The target is the bacterial toxin HigB-2, and the binder is a small helical protein. Every structure and every binding outcome described here comes from a structure prediction model, not from an experiment.

Target sequence: MLTFIELHPFATVRDKYLNDDEFAALQLYLTEHPDKGDVIPHSGGCRKLRWAIEGRGKRGGVRVIYFLRLNPGQIVLVTMYAKNVQENIDPKLLRRLKEVFENG

Starting binder, the first baseline: NSEENFKKLKKFMKKLADKVAEEAEKRAEKMKSLKALEKLLTNVMNFPQNAKDVLDDAMENGADEEEIKKAMKKIKKAFEEFMKQ

Computed backbone of the complex, before any changes:
């Protein structure tokens, strides 16, 4: 069974982008397809999922940043943002965050 | 013209956003706690969202030279607040 961990940056913006049903749909999708997000080069294994919210058209595109923990099977939700706000997050910031999360 | 003014504002925003990212990378290398890194990421994400809000307001108000100057000042202020943290 996969477990979801919401890091603070994700939790603070989630309600801006997703209602409860949309968040449940995202979680279900990642449960079935945990490796579907593109690996972000130089981020230490963080992934970017391009997520289209049903019924919101082209403007409903969000990016979900997450990574996987092997044993015990966790999906760590780092943050999210709309595609029209920014293109990418600095991979070295993500790498450091994941490194500290895993070693702390 | 207002199209050129808008492009100027977007270019200014991009330049400052790049500087925010560069500074955040330097700070992240020194941070040892998850809580500090989470706060840094949140602050980094706030700048482009604030800049987009300022851009949208300028567009609604007609994007003339005075509105663009006001927008640039607001974005610069947000940038300076990030740098002081």
């Amino acid at each position: 069974m996969l477990t979801f961990i919401e890091l603070h940056p994700f939790a603070t913006v989630r309600d801006k982008y997703l209602n409860d049903d949309e968040f449940a749909a995202l979680q279900l999708y990642l449960t079935e397809h945990p490796d579907k997000g593109d690996v972000i080069p130089h981020s230490g294994g963080c992934r970017k999922l391009r997520w289209a919210i049903e019924g919101r058209g082209k403007r409903g595109g969000v990016r979900v940043i997450y990574f996987l923990r092997l044993n015990p099977g966790q999906i760590v939700l780092v943050t999210m943002y709309a595609k029209n706000v920014q293109e990418n997050i600095d991979p070295k910031l993500l790498r450091r965050l994941k490194e500290v999360f895993e070693n702390g | 013209n207002s199209e050129e003014n808008f492009k100027k504002l977007k270019k200014f925003m991009k330049k400052l956003a790049d500087k925010v990212a560069e500074e955040a990378e330097k700070r992240a290398e020194k941070m040892k706690s998850l809580k500090a890194l989470e706060k840094l990421l949140t602050n980094v994400m706030n700048f482009p969202q604030n800049a987009k809000d300022v851009l949208d307001d300028a567009m609604e108000n007609g994007a003339d030279e005075e509105e663009i100057k006001k927008a640039m000042k607001k974005i610069k202020k947000a940038f300076e607040e990030f740098m002081k943290q």

How does a double mutant with aspartate in place of Glu25, on the binder's first helix, and valine in place of Met45, on its second, alter the interaction with the target? It is predicted to leave the interaction about unaltered, so the baseline stays. Glu25 forms a salt bridge with the target's Lys92, which the shorter Asp25 loses. Met45 packs against Tyr81, Gln86 and Ile89; Val45 reaches only Thr79. The lost contacts don't show up in the outcome.

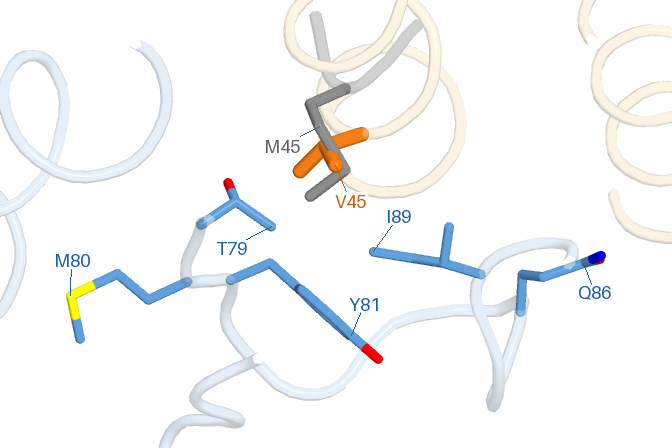
Valine (orange) in place of Met45 (gray), with the target's Thr79, Met80, Tyr81, Gln86 and Ile89 in blue. Only one of the repeated predictions is pictured each time, with dashes for its possible hydrogen bonds; only those that persist from model to model count as bonds in the text.

Do arginine in place of Leu37 and threonine in place of Leu40, both on the second helix, help or hurt? They hurt, and the predicted loss is large; the baseline stays. Leu37 packs on the target's Arg96, Leu97 and Val100, and Leu40 on Leu93. The mutant has no reliable predicted placement, so its new contacts can't be read. Probably a charged and a polar side chain suit this greasy patch poorly, but the pair doesn't show which mutation matters more.

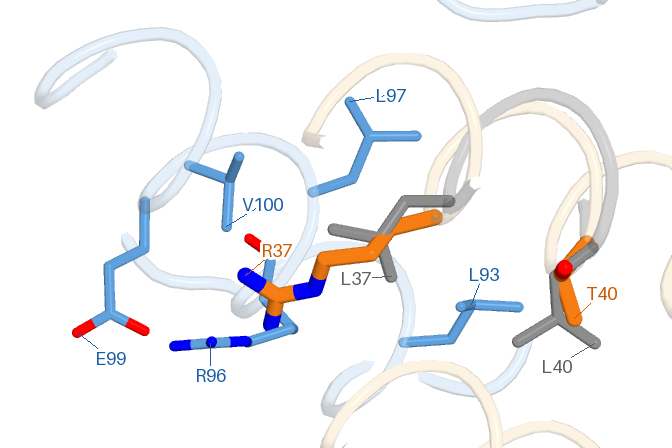
Arginine in place of Leu37 and threonine in place of Leu40, laid onto the earlier design's pose, near the target's Leu93, Arg96, Leu97, Glu99 and Val100.

Up, down, or flat: binding after asparagine in place of Ala21, on the first helix, and isoleucine in place of Met45? Up, by prediction, and both mutations join the baseline. Ala21 only grazes the target's Asp90; Asn21 lightly touches Gln86, Asn88 and Asp90. Ile45 gives up Gln86 but keeps Tyr81 and Ile89 and adds Thr79. A compact greasy side chain may suit these neighbors, though the gain belongs to the pair.

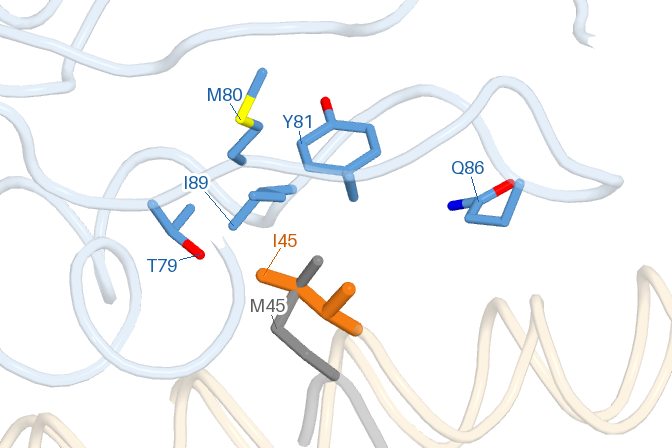
Isoleucine in place of Met45, beside the target's Thr79, Met80, Tyr81, Gln86 and Ile89.

What happens to the interaction when valine takes the place of Ala28, on the first helix, and histidine the place of Ile45? It is predicted to be strongly diminished, and the baseline stays. Val28 still packs on the target's Leu93 and Arg96, but its backbone hydrogen bond to Arg96 is gone. His45 gains a hydrogen bond to Gln86 and loses Thr79 and Ile89. A polar ring is probably a poor trade for a greasy side chain here, but Val28 may share the blame.

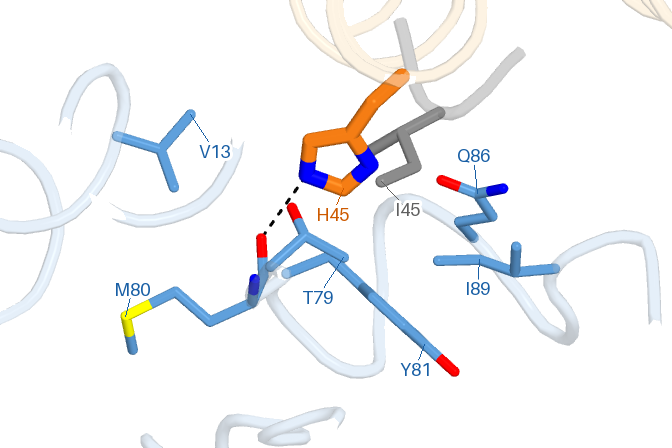
Histidine in place of Ile45, with the target's Val13, Thr79, Met80, Tyr81, Gln86 and Ile89.

Does the same valine in place of Ala28 help or hurt when its partner is histidine in place of Met13, also on the first helix? It hurts, again by a wide predicted margin, and the baseline stays. Neither Met13 nor His13 holds a steady contact with the target. Val28 again keeps its packing on Leu93 and Arg96 and loses the backbone hydrogen bond. Two mutants now share Val28 and a large loss, which makes its extra bulk a suspect, not a proven cause.

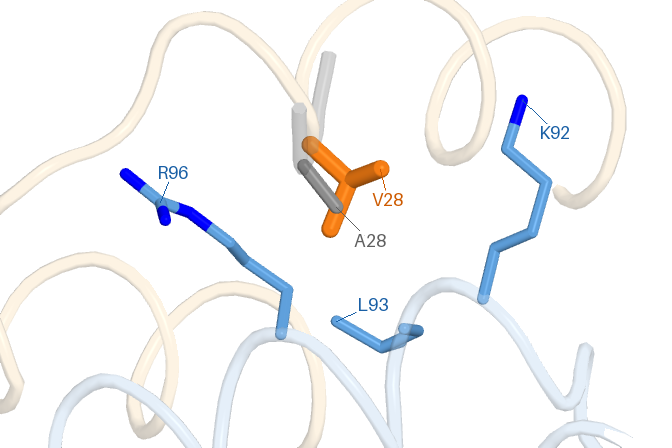
Valine in place of Ala28, near the target's Lys92, Leu93 and Arg96.

Up, down, or flat: binding after isoleucine in place of Ala28 and methionine in place of Ser33, in the loop between the helices? Far down, according to the prediction, so the baseline stays. Ala28 sits against the target's Leu93 and Arg96, while Ser33 only brushes Val100. The model can't place this mutant with confidence, so there are no new contacts to compare. Both side chains grow, and crowding is a plausible reason, with either one a possible source.

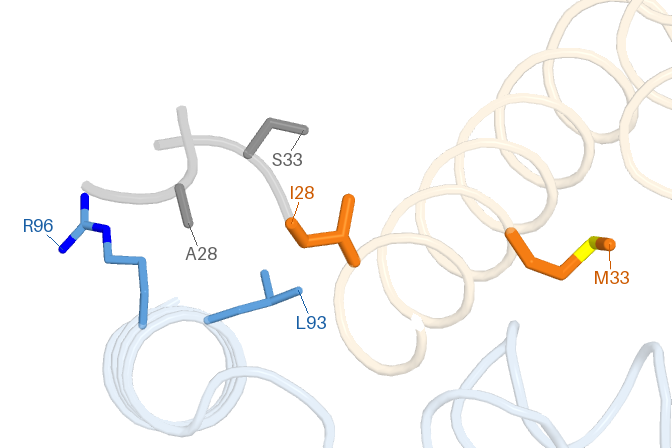
Isoleucine in place of Ala28 and methionine in place of Ser33, laid onto the earlier design's pose, near the target's Leu93 and Arg96.

How do arginine in place of Glu25 and phenylalanine in place of Leu41, on the second helix, change the interaction? The prediction has it greatly diminished; the baseline stays. Arg25 trades the salt bridge with the target's Lys92 for one with Asp90. Phe41 keeps Leu41's contacts with Pro9, Thr79, Ile89, Leu93 and Leu97, and adds Val78 and Leu94. Yet nearby Ala28, Leu34 and Leu40 each lose a packing contact. Perhaps the larger ring crowds its neighbors, but the two mutations can't be separated.

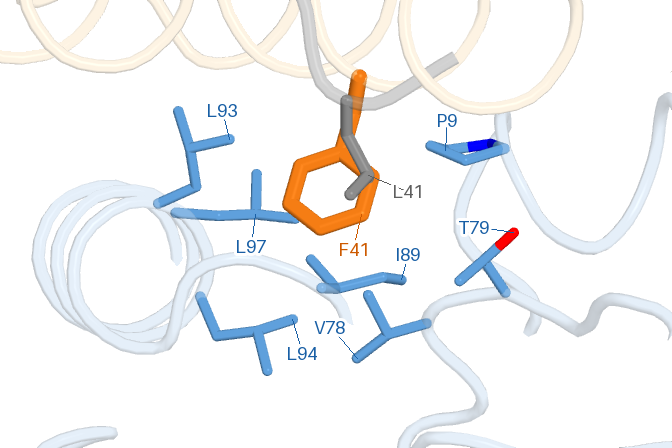
Phenylalanine in place of Leu41, among the target's Pro9, Val78, Thr79, Ile89, Leu93, Leu94 and Leu97.

Do glutamate in place of Lys8, on the first helix, and leucine in place of Pro48, on the second, help or hurt? They help, the model predicts, and both enter the baseline. Position 8 has no steady contact before or after. Pro48 packs on the target's Gln86; Leu48 packs on Val85 and Glu87 instead. Asn21 also gains a hydrogen bond to the backbone of Asp90, and Gln49 one to the backbone of Ala82. Leucine's longer greasy side chain may help, though the pair shares the credit.

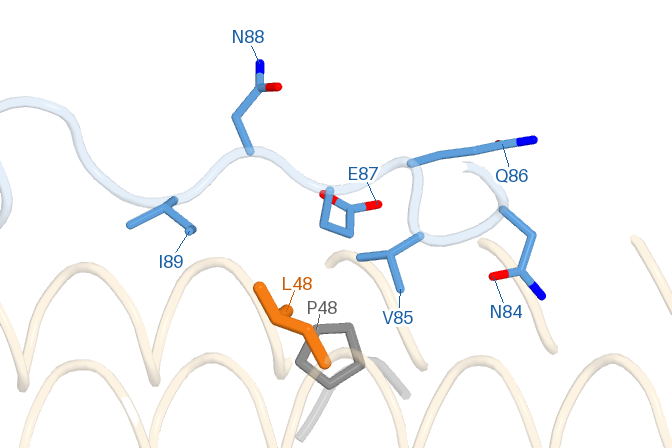
Leucine in place of Pro48, with the target's Asn84, Val85, Gln86, Glu87, Asn88 and Ile89.

Up, down, or flat: binding after serine in place of Asn1, at the start of the chain, and glutamine in place of Lys52, on the second helix? Up again in the prediction, and this mutant becomes the baseline. Position 1 touches nothing steadily. Lys52 packs on the target's Asn84 and Val85; Gln52 keeps both, adds Gln86 and forms a hydrogen bond to its backbone. Asp53 next door gains a hydrogen bond to Asn84. An uncharged polar side chain seems to fit this polar edge.

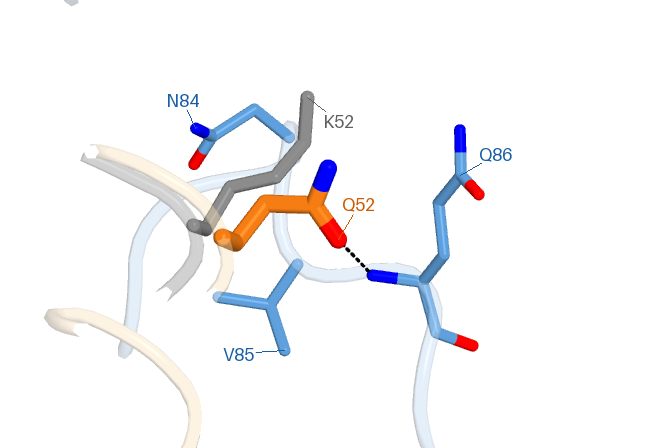
Glutamine in place of Lys52, beside the target's Asn84, Val85 and Gln86.

How is the interaction altered by valine in place of Ile45 and serine in place of Asp53, both on the second helix? It is predicted to stay about the same, so the baseline is kept. Ile45 packs on the target's Thr79 and Ile89, which Val45 only grazes. Ser53 loses Asp53's hydrogen bond to Asn84. Despite these losses the ranking hardly moves, and the contacts don't say why.

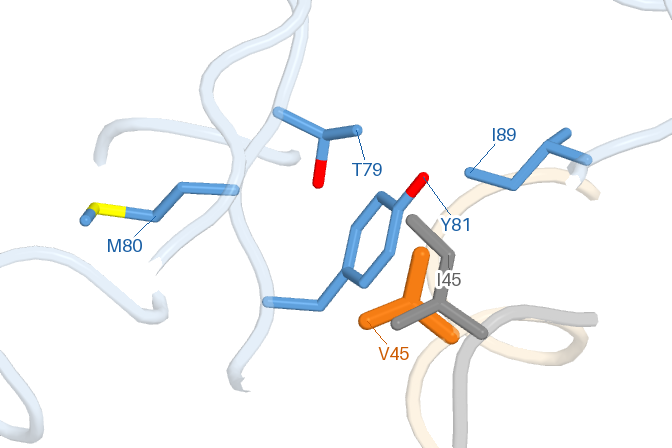
Valine in place of Ile45, near the target's Thr79, Met80, Tyr81 and Ile89.

Does a mutant with arginine in place of both Glu25 and Leu41 help or hurt? It hurts badly, by prediction, and the baseline stays. Glu25 bridges to the target's Lys92, and Leu41 is surrounded by Pro9, Thr79, Ile89, Leu93, Leu94 and Leu97. No trustworthy placement comes back for the mutant. A charge among so many greasy neighbors is a likely problem, but Arg25 is present too.

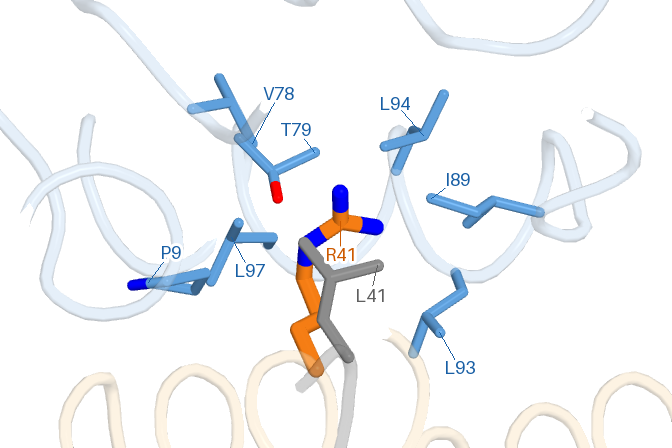
Arginine in place of Leu41, with the target's Pro9, Val78, Thr79, Ile89, Leu93, Leu94 and Leu97.

Up, down, or flat: binding after glutamine in place of Met31, in the loop, and asparagine in place of Leu48? Flat, as predicted, and the baseline stays. Residue 31 holds the target's Arg96 through its backbone, and Gln31 keeps that hydrogen bond. Asn48 swaps packing on Ile89 for packing on Glu87. Asn21 loses its hydrogen bonds to the backbones of Asn88 and Asp90, while Lys14 gains a salt bridge with Glu87; these may offset each other.

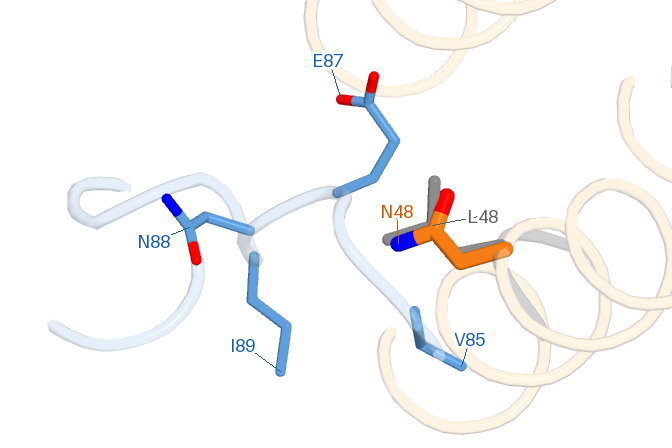
Asparagine in place of Leu48, near the target's Val85, Glu87, Asn88 and Ile89.

How do lysine in place of Asn21 and valine in place of Gln49, on the second helix, affect the interaction? They are predicted to leave it about as it was; the baseline stays. Lys21 still packs on the target's Asp90 but drops Asn21's hydrogen bonds to the backbones of Asn88 and Asp90. Val49 loses hydrogen bonds to Tyr17, Asn84 and the backbone of Ala82. So many lost bonds might suggest a penalty, yet none appears, and the contacts leave that unexplained.

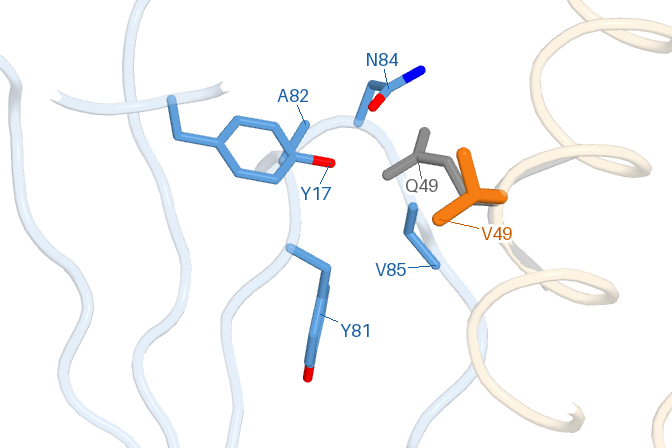
Valine in place of Gln49, with the target's Tyr17, Tyr81, Ala82, Asn84 and Val85.

Do phenylalanine in place of Lys14 and aspartate in place of Glu29, both on the first helix, help or hurt? Neither, the model predicts, and the baseline stays. Lys14 packs on the target's Glu87; Phe14 turns to Val85 and Gln86. Residue 29 grazes Arg96 either way. Ala28 loses its backbone hydrogen bond to Arg96 here without a visible cost, so that loss alone is a weak explanation for the poor Val28 mutants.

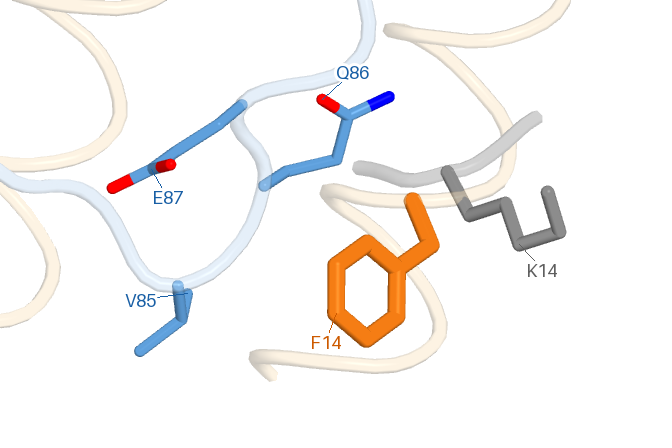
Phenylalanine in place of Lys14, beside the target's Val85, Gln86 and Glu87.

Up, down, or flat: binding after tyrosine in place of Glu29 and glutamine in place of Met31? Flat once more in the prediction, with no change to the baseline. Tyr29 gives up a faint touch on the target's Arg96, and Gln31 keeps the backbone hydrogen bond to that residue. Since the bond comes from the backbone, the side chain at 31 probably matters little.

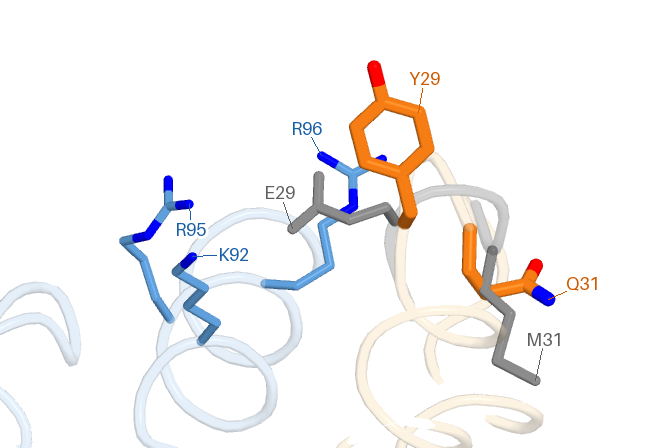
Glutamine in place of Met31 and tyrosine in place of Glu29, near the target's Lys92, Arg95 and Arg96.

How do isoleucine in place of Glu38 and glutamate in place of Asp53, both on the second helix, alter the interaction? It is predicted to be diminished, so the baseline stays. Ile38 still packs on the target's His8 and Pro9 but can't make Glu38's hydrogen bond to the backbone of His8. Glu53 loses the bond to Asn84. The loss at 38 is a reasonable suspect, since Ser53 also lost the Asn84 bond in a mutant that ranked level.

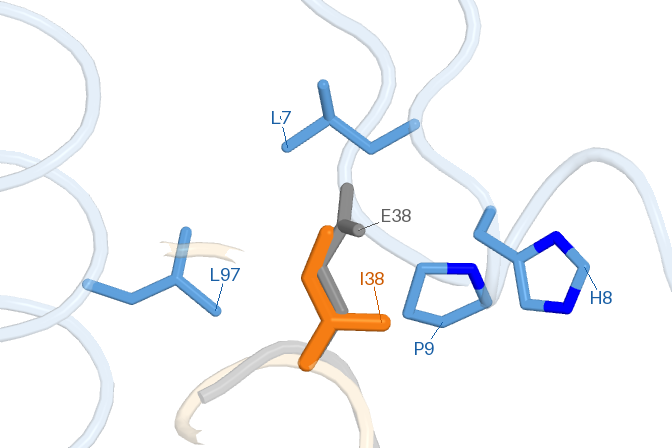
Isoleucine in place of Glu38, with the target's Leu7, His8, Pro9 and Leu97.

Does a mutant with methionine in place of Ala17, on the first helix, and glutamine in place of Leu41 help or hurt? It hurts, with a large predicted drop, and the baseline stays. Met17 packs on the target's Glu87 just as Ala17 does. Gln41 keeps Pro9, Leu93 and Leu97 but loses Thr79, Ile89 and Leu94. A polar side chain probably sits badly in this greasy pocket, though Met17 isn't cleared.

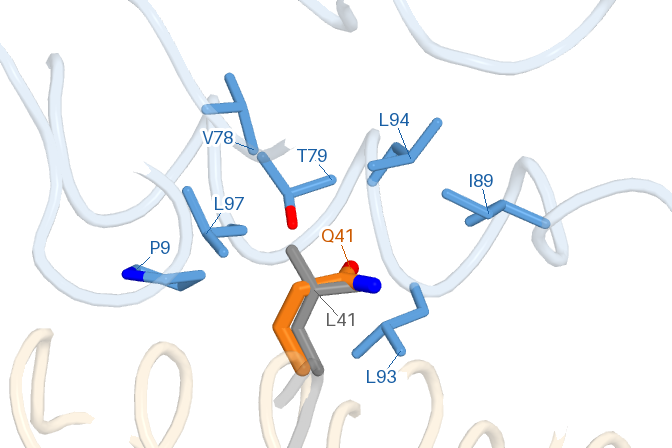
Glutamine in place of Leu41, among the target's Pro9, Val78, Thr79, Ile89, Leu93, Leu94 and Leu97.

Up, down, or flat: binding after arginine in place of Glu38 and glycine in place of Leu48? Down, by prediction, and the baseline stays. Arg38 packs on the target's His8 and Pro9 but, like Ile38, lacks the hydrogen bond to the backbone of His8. Gly48 has no side chain to pack on Ile89. Either loss could contribute.

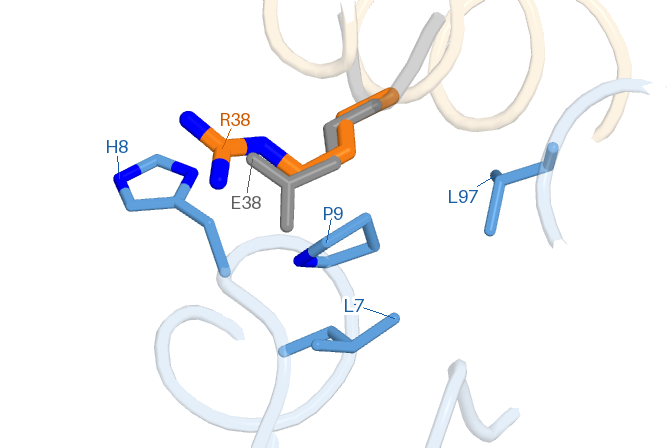
Arginine in place of Glu38, near the target's Leu7, His8, Pro9 and Leu97.

How do tyrosine in place of Leu41 and leucine in place of Gln52 change the interaction? They are predicted to diminish it, and the baseline stays. Tyr41 gains a hydrogen bond to the target's Tyr81 and contact with Val78, but loses Pro9. Leu52 loses Gln52's packing on Gln86 and the hydrogen bond to its backbone. The new bond at 41 doesn't rescue the pair; a bulkier, more polar side chain may fit less well there.

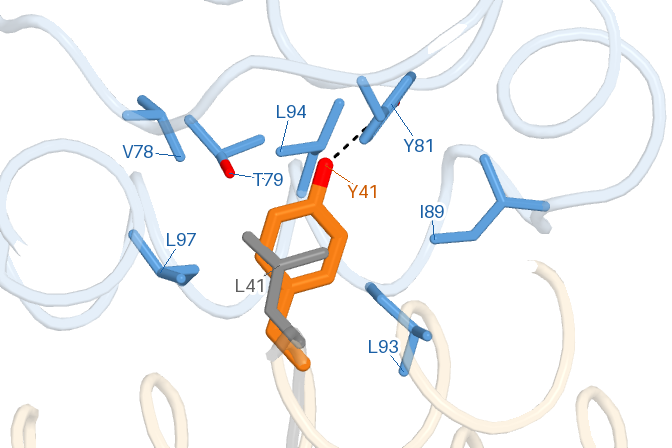
Tyrosine in place of Leu41, with the target's Val78, Thr79, Tyr81, Ile89, Leu93, Leu94 and Leu97.

The best design overall is therefore the baseline with Ser1, Glu8, Asn21, Ile45, Leu48 and Gln52, predicted to bind far better than the starting binder.

Final binder: SSEENFKELKKFMKKLADKVNEEAEKRAEKMKSLKALEKLLTNVINFLQNAQDVLDDAMENGADEEEIKKAMKKIKKAFEEFMKQ

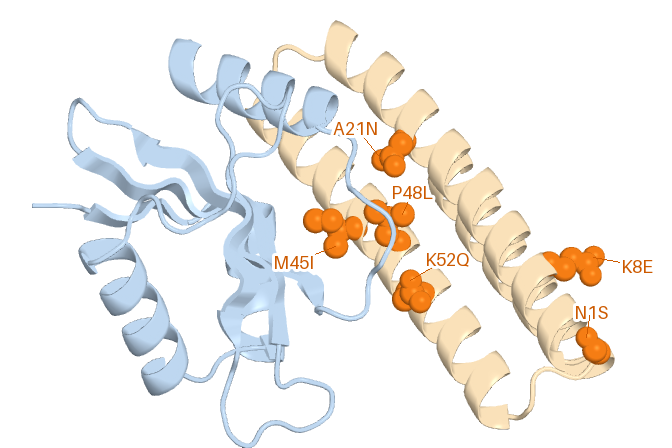
The whole final complex, target pale blue and binder pale orange, with side chains that differ from the start as orange spheres.

What does this target want from a binder? The predictions favor a greasy ridge on the second helix: Leu34, Leu37, Leu40 and Leu41 against the target's Leu93, Leu97 and their neighbors. Leucine at 41 is the clearest case, since phenylalanine, tyrosine, glutamine and arginine all rank lower, each with a partner mutation. At 45, isoleucine or valine looks suitable and histidine doubtful. At 48, leucine is favored, asparagine is tolerated, and glycine is suspect.

Around the ridge, polar side chains do the work. Glu38 is worth keeping for the backbone of His8, and Gln52 for the backbone of Gln86. Glu25 pairs with Lys92; aspartate there ranks level, while arginine appears only in mutants that fall far, always beside a change at 41. Ala28 is best left small, as valine and isoleucine appear only in large losses. Positions 14, 29, 31 and 49 look more forgiving in the few changes tried. Above all, avoid charge or polarity in the greasy ridge and extra bulk at 28, and remember that paired mutations leave some of the blame unsettled.